Side-chain swaps in a minibinder against C-type lectin 4

The target was C-type lectin 4 from Pectinidae.

Target sequence (possibly a single domain): MVFTVRLAVLWSALGLNVVQGCPNGWESFEGSCYFIPEIKEDWSASSTTCGLYHASLVEITNAREDNFVKHLVSKYHDGYSHDKYFWLGGTDSFVEGDWRWIGSDNLLTYTDWHHGEPNGHHDEDCLLGQLSDDHFDWKDNRCTSKYNFVCEIVEDGDGGHLIG

Starting minibinder sequence: MVEVRIAIYRNANGEPVFMIQLKKNGRSRPSFVSPSLLRRFGLTPEEYRELEVARIREAEPELAEVFEEIFEAALRYLESQ

Structure prediction before any mutation:
Amino acid sequence: MVFTVRLAVLWSALGLNVVQGCPNGWESFEGSCYFIPEIKEDWSASSTTCGLYHASLVEITNAREDNFVKHLVSKYHDGYSHDKYFWLGGTDSFVEGDWRWIGSDNLLTYTDWHHGEPNGHHDEDCLLGQLSDDHFDWKDNRCTSKYNFVCEIVEDGDGGHLIG
Amino acid sequence: MVEVRIAIYRNANGEPVFMIQLKKNGRSRPSFVSPSLLRRFGLTPEEYRELEVARIREAEPELAEVFEEIFEAALRYLESQ
């Protein structure tokens, strides 16, 4: 805590904006920091809430990250809330059927769709992670439903932080 | 190259939700405007505008004025509904 604050201030004075480690309460994985706020919001409010933390809704780009997010949501589910649904950063709101990550605007290339998803309804434009027993996969869902959500601070490709 | 994308959809209650996405140098910065969002955070339109404009200005100072104009246009549309 104190170490992190002092390091950030020192590096800013040298013209470097490098954060060493994750904020208190956030979990680290492969250079990113992750957090599940104890609140349920619709998708746009979830995205805005992550932005207040200088983060974005989680973007899952490979199987290792998907397994880590599964671990994170499972721990949240088992430890306190028993919630099974978590908003992710994907949407096809701009072009129906064209799923992109809202924070990066990259196409979804890695996916973990539940069998039969996405079901193609044009009013289900937001990406929802669902936990079932010890299984985690994705579905499209109405953006107006309120669920928990996963925030991510993404490491910049050149050692910087995502600036929110 | 700067790209601005705006999507408008209606939630289940018929309320409009504006999605405003700024993209520069491979980084995207989404912002949302809706009546439900303002009520949820307990913010006046002015307070929310100041918060979001400040966030954009910190990240991309040269885009802050353009973003503010787009944001205000979205707010005016919402007020006319």
């Amino acid at each position: 805590m104190v170490f992190t604050v002092r390091l950030a201030v020192l590096w800013s004075a040298l013209g470097l904006n490098v954060v060493q480690g994750c904020p208190n309460g956030w979990e680290s994985f492969e250079g990113s920091c992750y957090f599940i706020p104890e609140i349920k919001e619709d998708w746009s409010a979830s995205s805005t809430t992550c932005g207040l933390y200088h983060a974005s809704l989680v973007e899952i780009t490979n199987a290792r990250e998907d397994n880590f997010v599964k671990h994170l949501v499972s721990k949240y589910h088992d430890g306190y809330s028993h919630d099974k649904y978590f908003w992710l950063g994907g949407t096809d709101s701009f072009v129906e059927g064209d799923w992109r990550w809202i924070g990066s605007d990259n196409l979804l290339t890695y996916t973990d769709w539940h069998h039969g998803e996405p079901n193609g309804h044009h009013d289900e434009d937001c990406l929802l992670g669902q936990l079932s027993d010890d299984h985690f996969d994705w579905k499209d869902n109405r953006c107006t439903s309120k669920y928990n959500f996963v925030c991510e601070i993404v490491e910049d490709g050149d050692g910087g932080h995502l600036i929110g | 190259m700067v790209e601005v994308r705006i999507a408008i959809y209606r939630n289940a209650n018929g309320e409009p939700v504006f999605m405003i996405q700024l993209k520069k140098n491979g980084r995207s910065r989404p912002s949302f405007v809706s009546p439900s969002l303002l009520r949820r955070f307990g913010l006046t339109p002015e307070e929310y505008r100041e918060l979001e404009v400040a966030r954009i200005r910190e990240a991309e100072p040269e885009l802050a004025e353009v973003f503010e104009e787009i944001f205000e246009a979205a707010l005016r549309y919402l007020e006319s509904q």

All structures and effects on binding described here were computed, not measured.

Lys23→Glu, in the binder's second strand, ranked worse than the starting design. Lys23 had formed a salt bridge with target Asp105, and the mutant could not be placed on the target with confidence. Facing one carboxylate with another probably turned attraction into repulsion. Lys23 stayed.

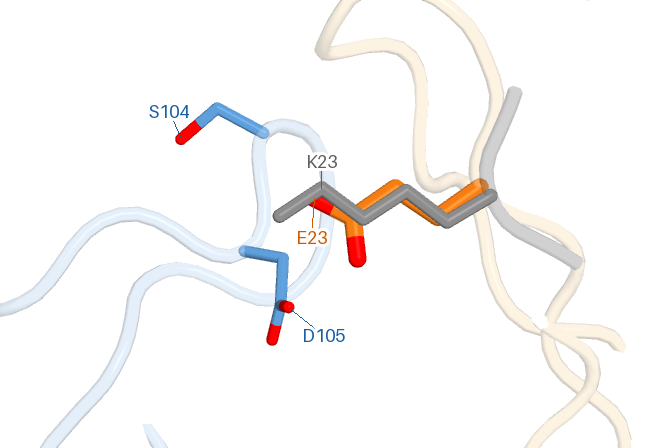
Binder Lys23→Glu laid onto the earlier pose near target Ser104 and Asp105, with the old side chain gray, the new one orange and target residues blue. Each close-up shows one of several predicted models, with close polar atoms joined by dashes; the text goes by what most predictions agree on, which may be fewer bonds.

Pro30→Ser, in the third strand, raised predicted affinity. Proline had only rested against target Ile102, whereas serine kept that contact and hydrogen-bonded to the Ile102 backbone. The new bond plausibly helped, although binder Ser28 lost its bonds to the target backbone at Ile102 and Gly103. Binder Glu3 also no longer sat near the like-charged target Asp105. This mutant became the best design so far.

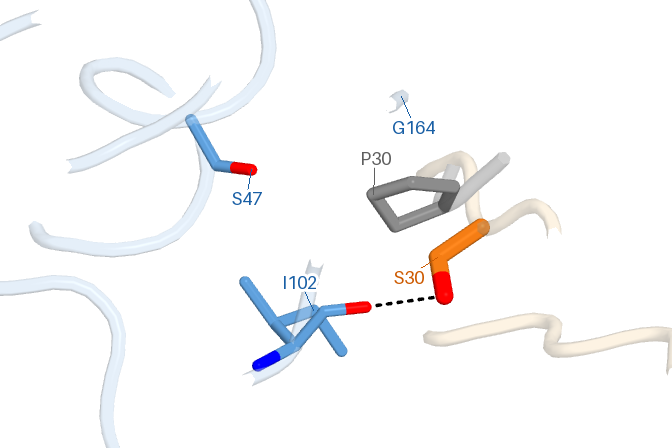
Binder Pro30→Ser with target Ser47, Ile102 and Gly164.

Arg10→Gln/Glu52→Arg, in the first strand and second helix, was expected to hurt and was dropped. Binder position 10 only grazed target Thr144 either way. Glu52 had had no steady partner, and Arg52 merely brushed target Thr48 and Gly51, while binder Arg55 gained a hydrogen bond to target His54. These contacts did not explain the decline.

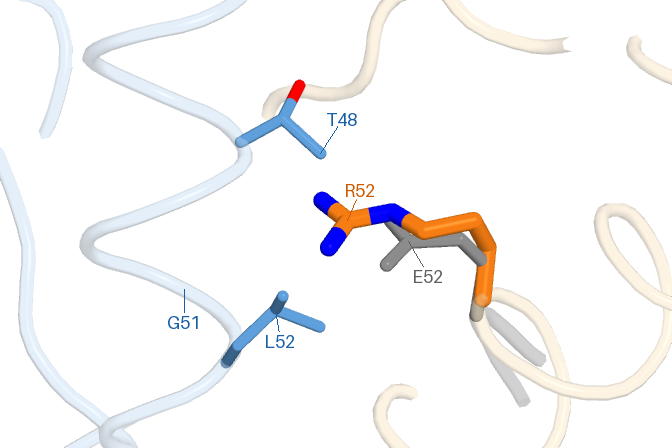
Binder Glu52→Arg with target Thr48, Gly51 and Leu52.

With Tyr48→Arg, in the second helix, predicted affinity fell, so tyrosine stayed. Both side chains made only glancing contact with target Thr48, leaving no clear cause at the interface.

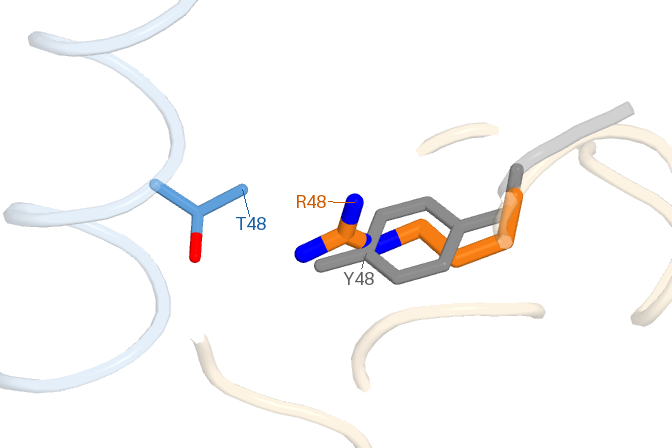
Binder Tyr48→Arg with target Thr48.

The Ser30→Pro/Tyr48→Phe mutant ranked worse than the best design so far and was set aside. Proline, which cannot donate a hydrogen bond, gave up the bond to the target's Ile102 backbone, and Phe48 had no steady target contact. The binder shifted, gaining hydrogen bonds elsewhere but losing packing against target Ser93 and Cys143. The result fitted the earlier preference for serine, though the two swaps could not be separated.

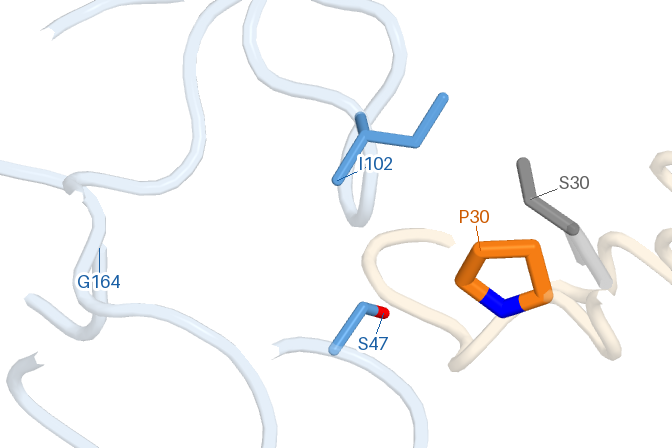
Binder Ser30→Pro with target Ser47, Ile102 and Gly164.

Met19→Arg, in the second strand, left predicted affinity about level. Methionine had lain against target Trp43, Ser93 and Phe94. Arginine hydrogen-bonded to Ser93 and packed against Phe94 and Ile102, but the salt bridge between binder Arg5 and target Asp105 disappeared. Gains and losses may have cancelled, and the swap was not kept.

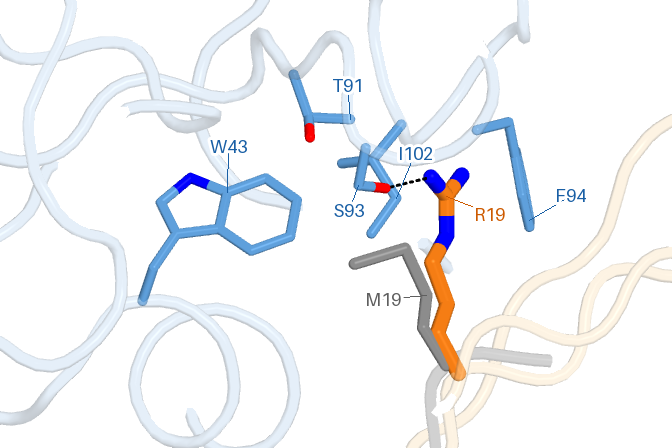
Binder Met19→Arg with target Trp43, Ser93, Phe94 and Ile102.

Arg5→Val/Ser30→Leu, in the first and third strands, lowered predicted affinity and was discarded. Val5 still touched target Phe94 but could not replace arginine's salt bridge to Asp105. Leu30 packed against target Trp43 and Ile102 without serine's bond to the backbone. Hydrophobic contact seemed a poor substitute for these polar links, though either swap could have been responsible.

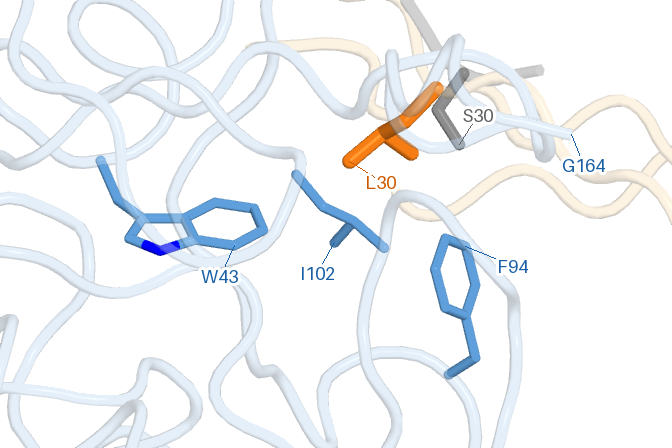
Binder Ser30→Leu with target Trp43, Phe94 and Ile102.

Phe41→Trp, in the first helix, ranked far worse. Phenylalanine had nestled against Thr48 and Leu52 on a target helix, and the mutant had no reliable modelled placement. The larger indole may not have fitted that surface. Phe41 was retained.

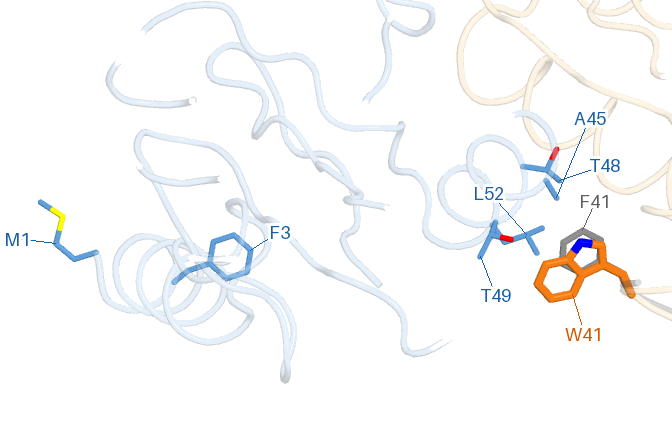
Binder Phe41→Trp with target Ala45, Thr48, Thr49 and Leu52.

Arg40→Phe, also in the first helix, made little difference to the ranking and was not carried forward. The ring kept arginine's packing against target Glu41 but lost the salt bridge, while binder Gln21 gained a hydrogen bond to the target's Ile102 backbone. Perhaps that salt bridge mattered little, or the new bond offset its loss.

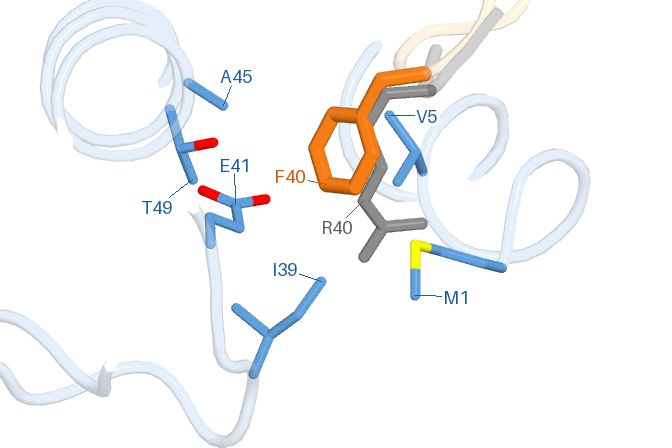
Binder Arg40→Phe with target Ile39, Glu41 and Ala45.

For Arg10→Ile/Phe41→His, predicted affinity fell steeply, and neither swap was kept. Arg10 had only skimmed target Thr144, whereas Phe41 had packed against target Thr48 and Leu52. How the mutant would sit was uncertain. A smaller, more polar ring at position 41 was the likelier culprit, but it was not tested alone.

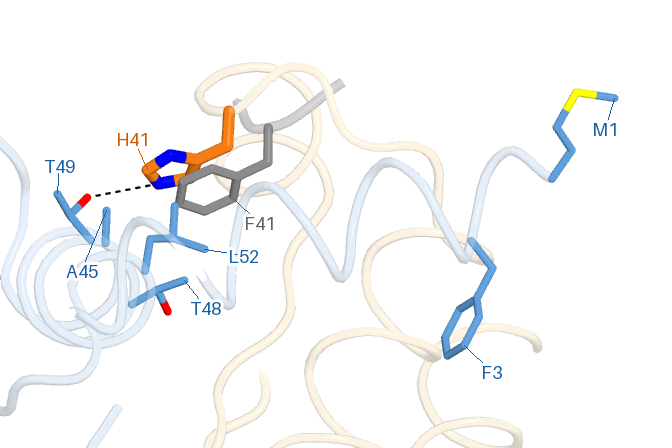
Binder Phe41→His with target Ala45, Thr48, Thr49 and Leu52.

Met19→Val was expected to hurt badly and was rejected. Methionine had reached target Trp43, Ser93 and Phe94, and with valine no trustworthy complex emerged. Since the long arginine had been tolerated, valine was probably too short, or branched too near the backbone, to fill this space.

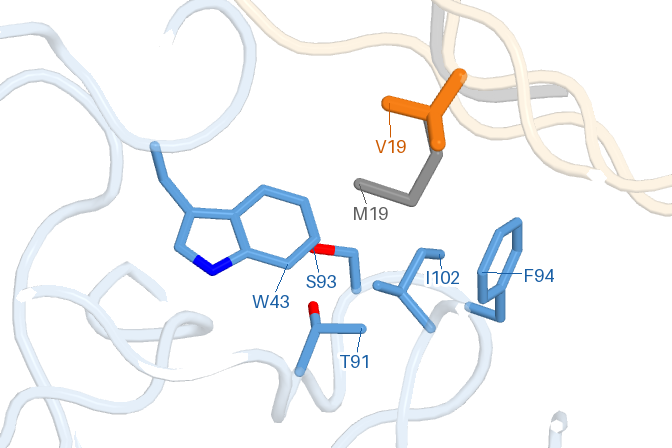
Binder Met19→Val with target Trp43, Ser93, Phe94 and Ile102.

With Arg5→Lys, predicted affinity rose sharply. Like arginine, lysine lay against target Phe94 and formed a salt bridge with Asp105, close to the target's positive Arg100. Binder Gln21 gained a hydrogen bond to the target's Ile102 backbone, but that bond had appeared before without a net benefit. Lysine's compact charged tip may have suited the spot better, although the contacts did not explain so large a gain. The mutant, carrying Lys5 and Ser30, became the best design so far.

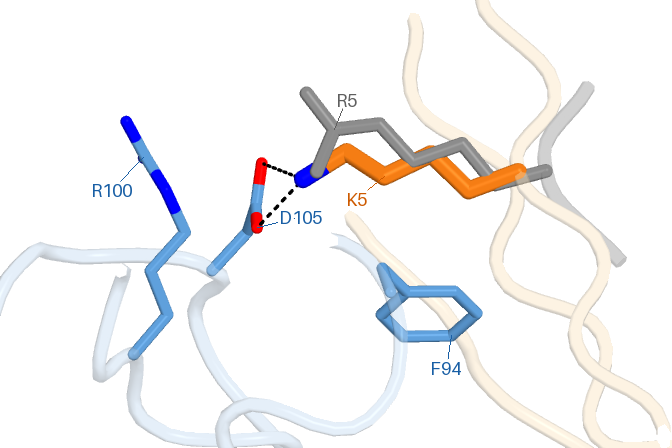
Binder Arg5→Lys with target Phe94, Arg100 and Asp105.

Asn11→Asp/Met19→Gln, in the first and second strands, ranked better, and both swaps were carried forward. Binder position 11 remained in faint contact with target Thr144. Gln19 gave up methionine's contact with target Trp43 but stayed against Phe94 and hydrogen-bonded to Ser93. Binder Ser28 and Phe32 also gained packing against target Ser104 and Ile102, respectively. A long side chain with an amide tip plausibly suited this partly polar patch, though neither swap was isolated.

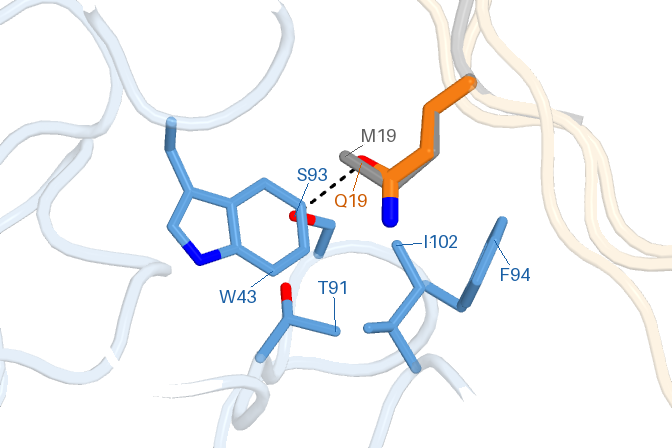
Binder Met19→Gln with target Trp43, Ser93, Phe94 and Ile102.

Ile6→Met/Ser28→His, in the first and third strands, ranked far below the best design so far and was dropped. Binder position 6 hardly met target Phe94 before or after. His28 kept serine's packing against target Ser104 and added hydrogen bonds to the Gly103 and Ser104 backbone. Binder Arg40 gained a salt bridge to target Asp42, while binder Lys23 lost packing against target Asp105. These mostly added contacts did not account for the large fall.

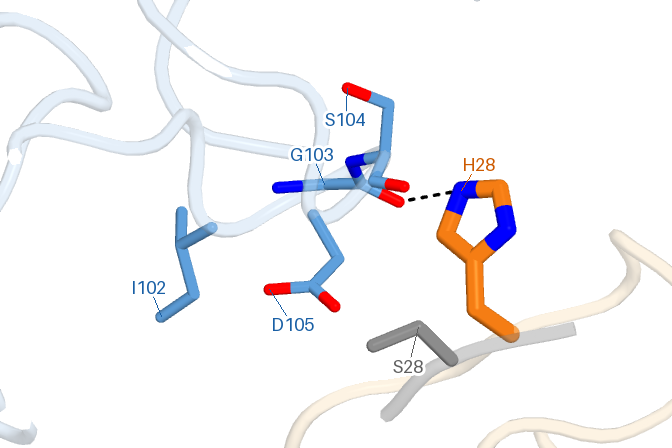
Binder Ser28→His with target Ile102, Gly103, Ser104 and Asp105.

Ile6→Val was expected neither to help nor to hurt. Both residues only grazed target Phe94, and both are branched hydrophobics suited to a strand, which may explain the tolerance. Ile6 stayed.

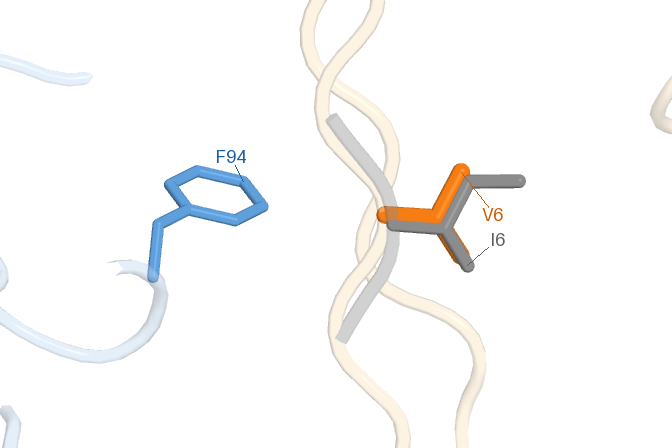
Binder Ile6→Val with target Phe94.

Tyr48→Thr brought a large fall in predicted affinity and was not kept. The light contact with target Thr48 vanished. Binder Gln21 and Ser30 lost their bonds to the target's Ile102 backbone, with Gln21 bonding to target Asp105 instead, and binder Ser28 left target Ser104. Every mutant lacking this tyrosine had ranked worse, suggesting that it supported the binder's own shape or orientation.

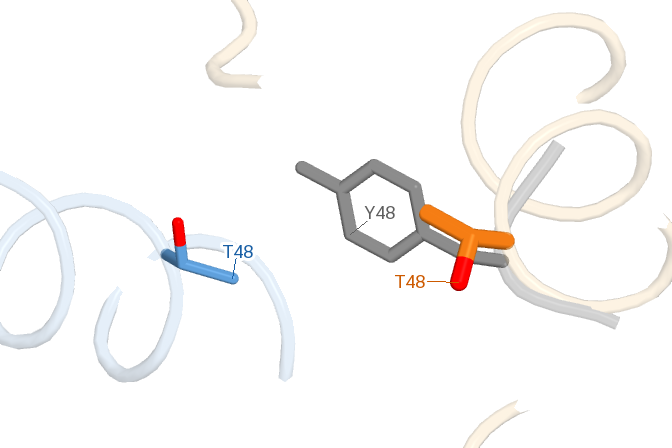
Binder Tyr48→Thr with target Thr48.

The Ile6→Trp mutant ranked worse and was set aside. Despite its size, tryptophan touched target Phe94 as lightly as isoleucine had, and binder Glu58 gained a hydrogen bond to target His54. The contacts offered no explanation, though the bulky ring might have crowded the binder's own fold.

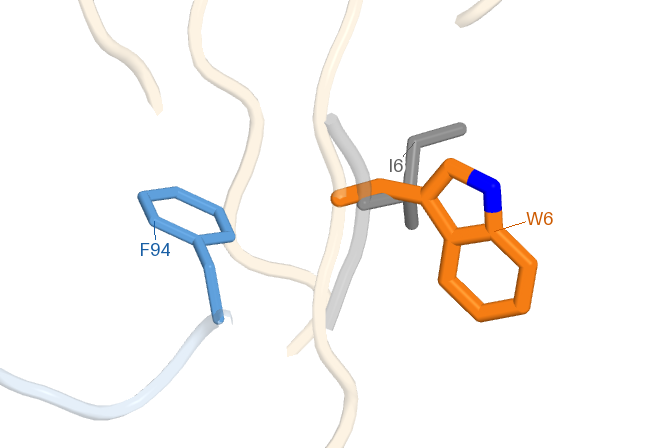
Binder Ile6→Trp with target Phe94.

The best design overall carried Arg5→Lys/Asn11→Asp/Met19→Gln/Pro30→Ser. It ranked far better than the start, and its interface was predicted with confidence.

Final sequence: MVEVKIAIYRDANGEPVFQIQLKKNGRSRSSFVSPSLLRRFGLTPEEYRELEVARIREAEPELAEVFEEIFEAALRYLESQ

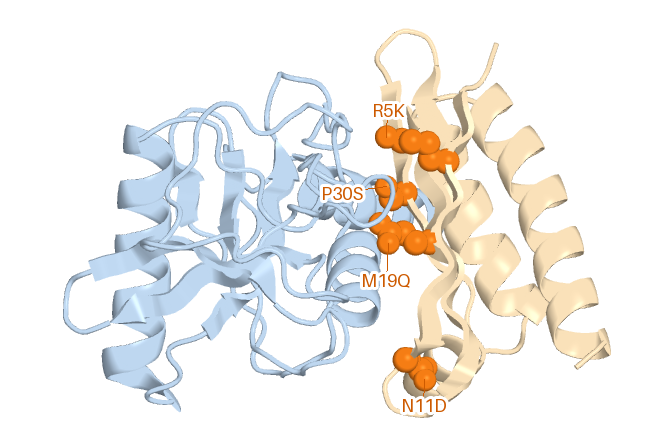
The whole final complex, with the target pale blue, the binder pale orange and the side chains that differ from the start as orange spheres.

The predictions favored a binder whose strands met the target's loops with both packing and polar links. Lysines at binder positions 5 and 23 paired with target Asp105, while binder Lys5, Ala7, Gln19 and Gln21 gathered around target Phe94. Position 19 did best with a long side chain, and glutamine, introduced alongside Asp11, also bonded to target Ser93. Binder Gln21 and a small, polar Ser30 held the target's Ile102 backbone. Along the target helix, binder Phe32 covered Trp43, Ser44 and Ser47, binder Leu37 met Ala45, and binder Phe41 lay against Thr48 and Leu52. Of those three, only Phe41 was varied, and phenylalanine fared best. Binder Arg40 paired with target Glu41, though its charge appeared dispensable.

The predictions disfavored an acid at binder position 23, a short branched residue at 19, tryptophan at 6 or 41, and hydrophobic replacements at 5 and 30 together. They also favored keeping binder Tyr48, even though it scarcely reached the target.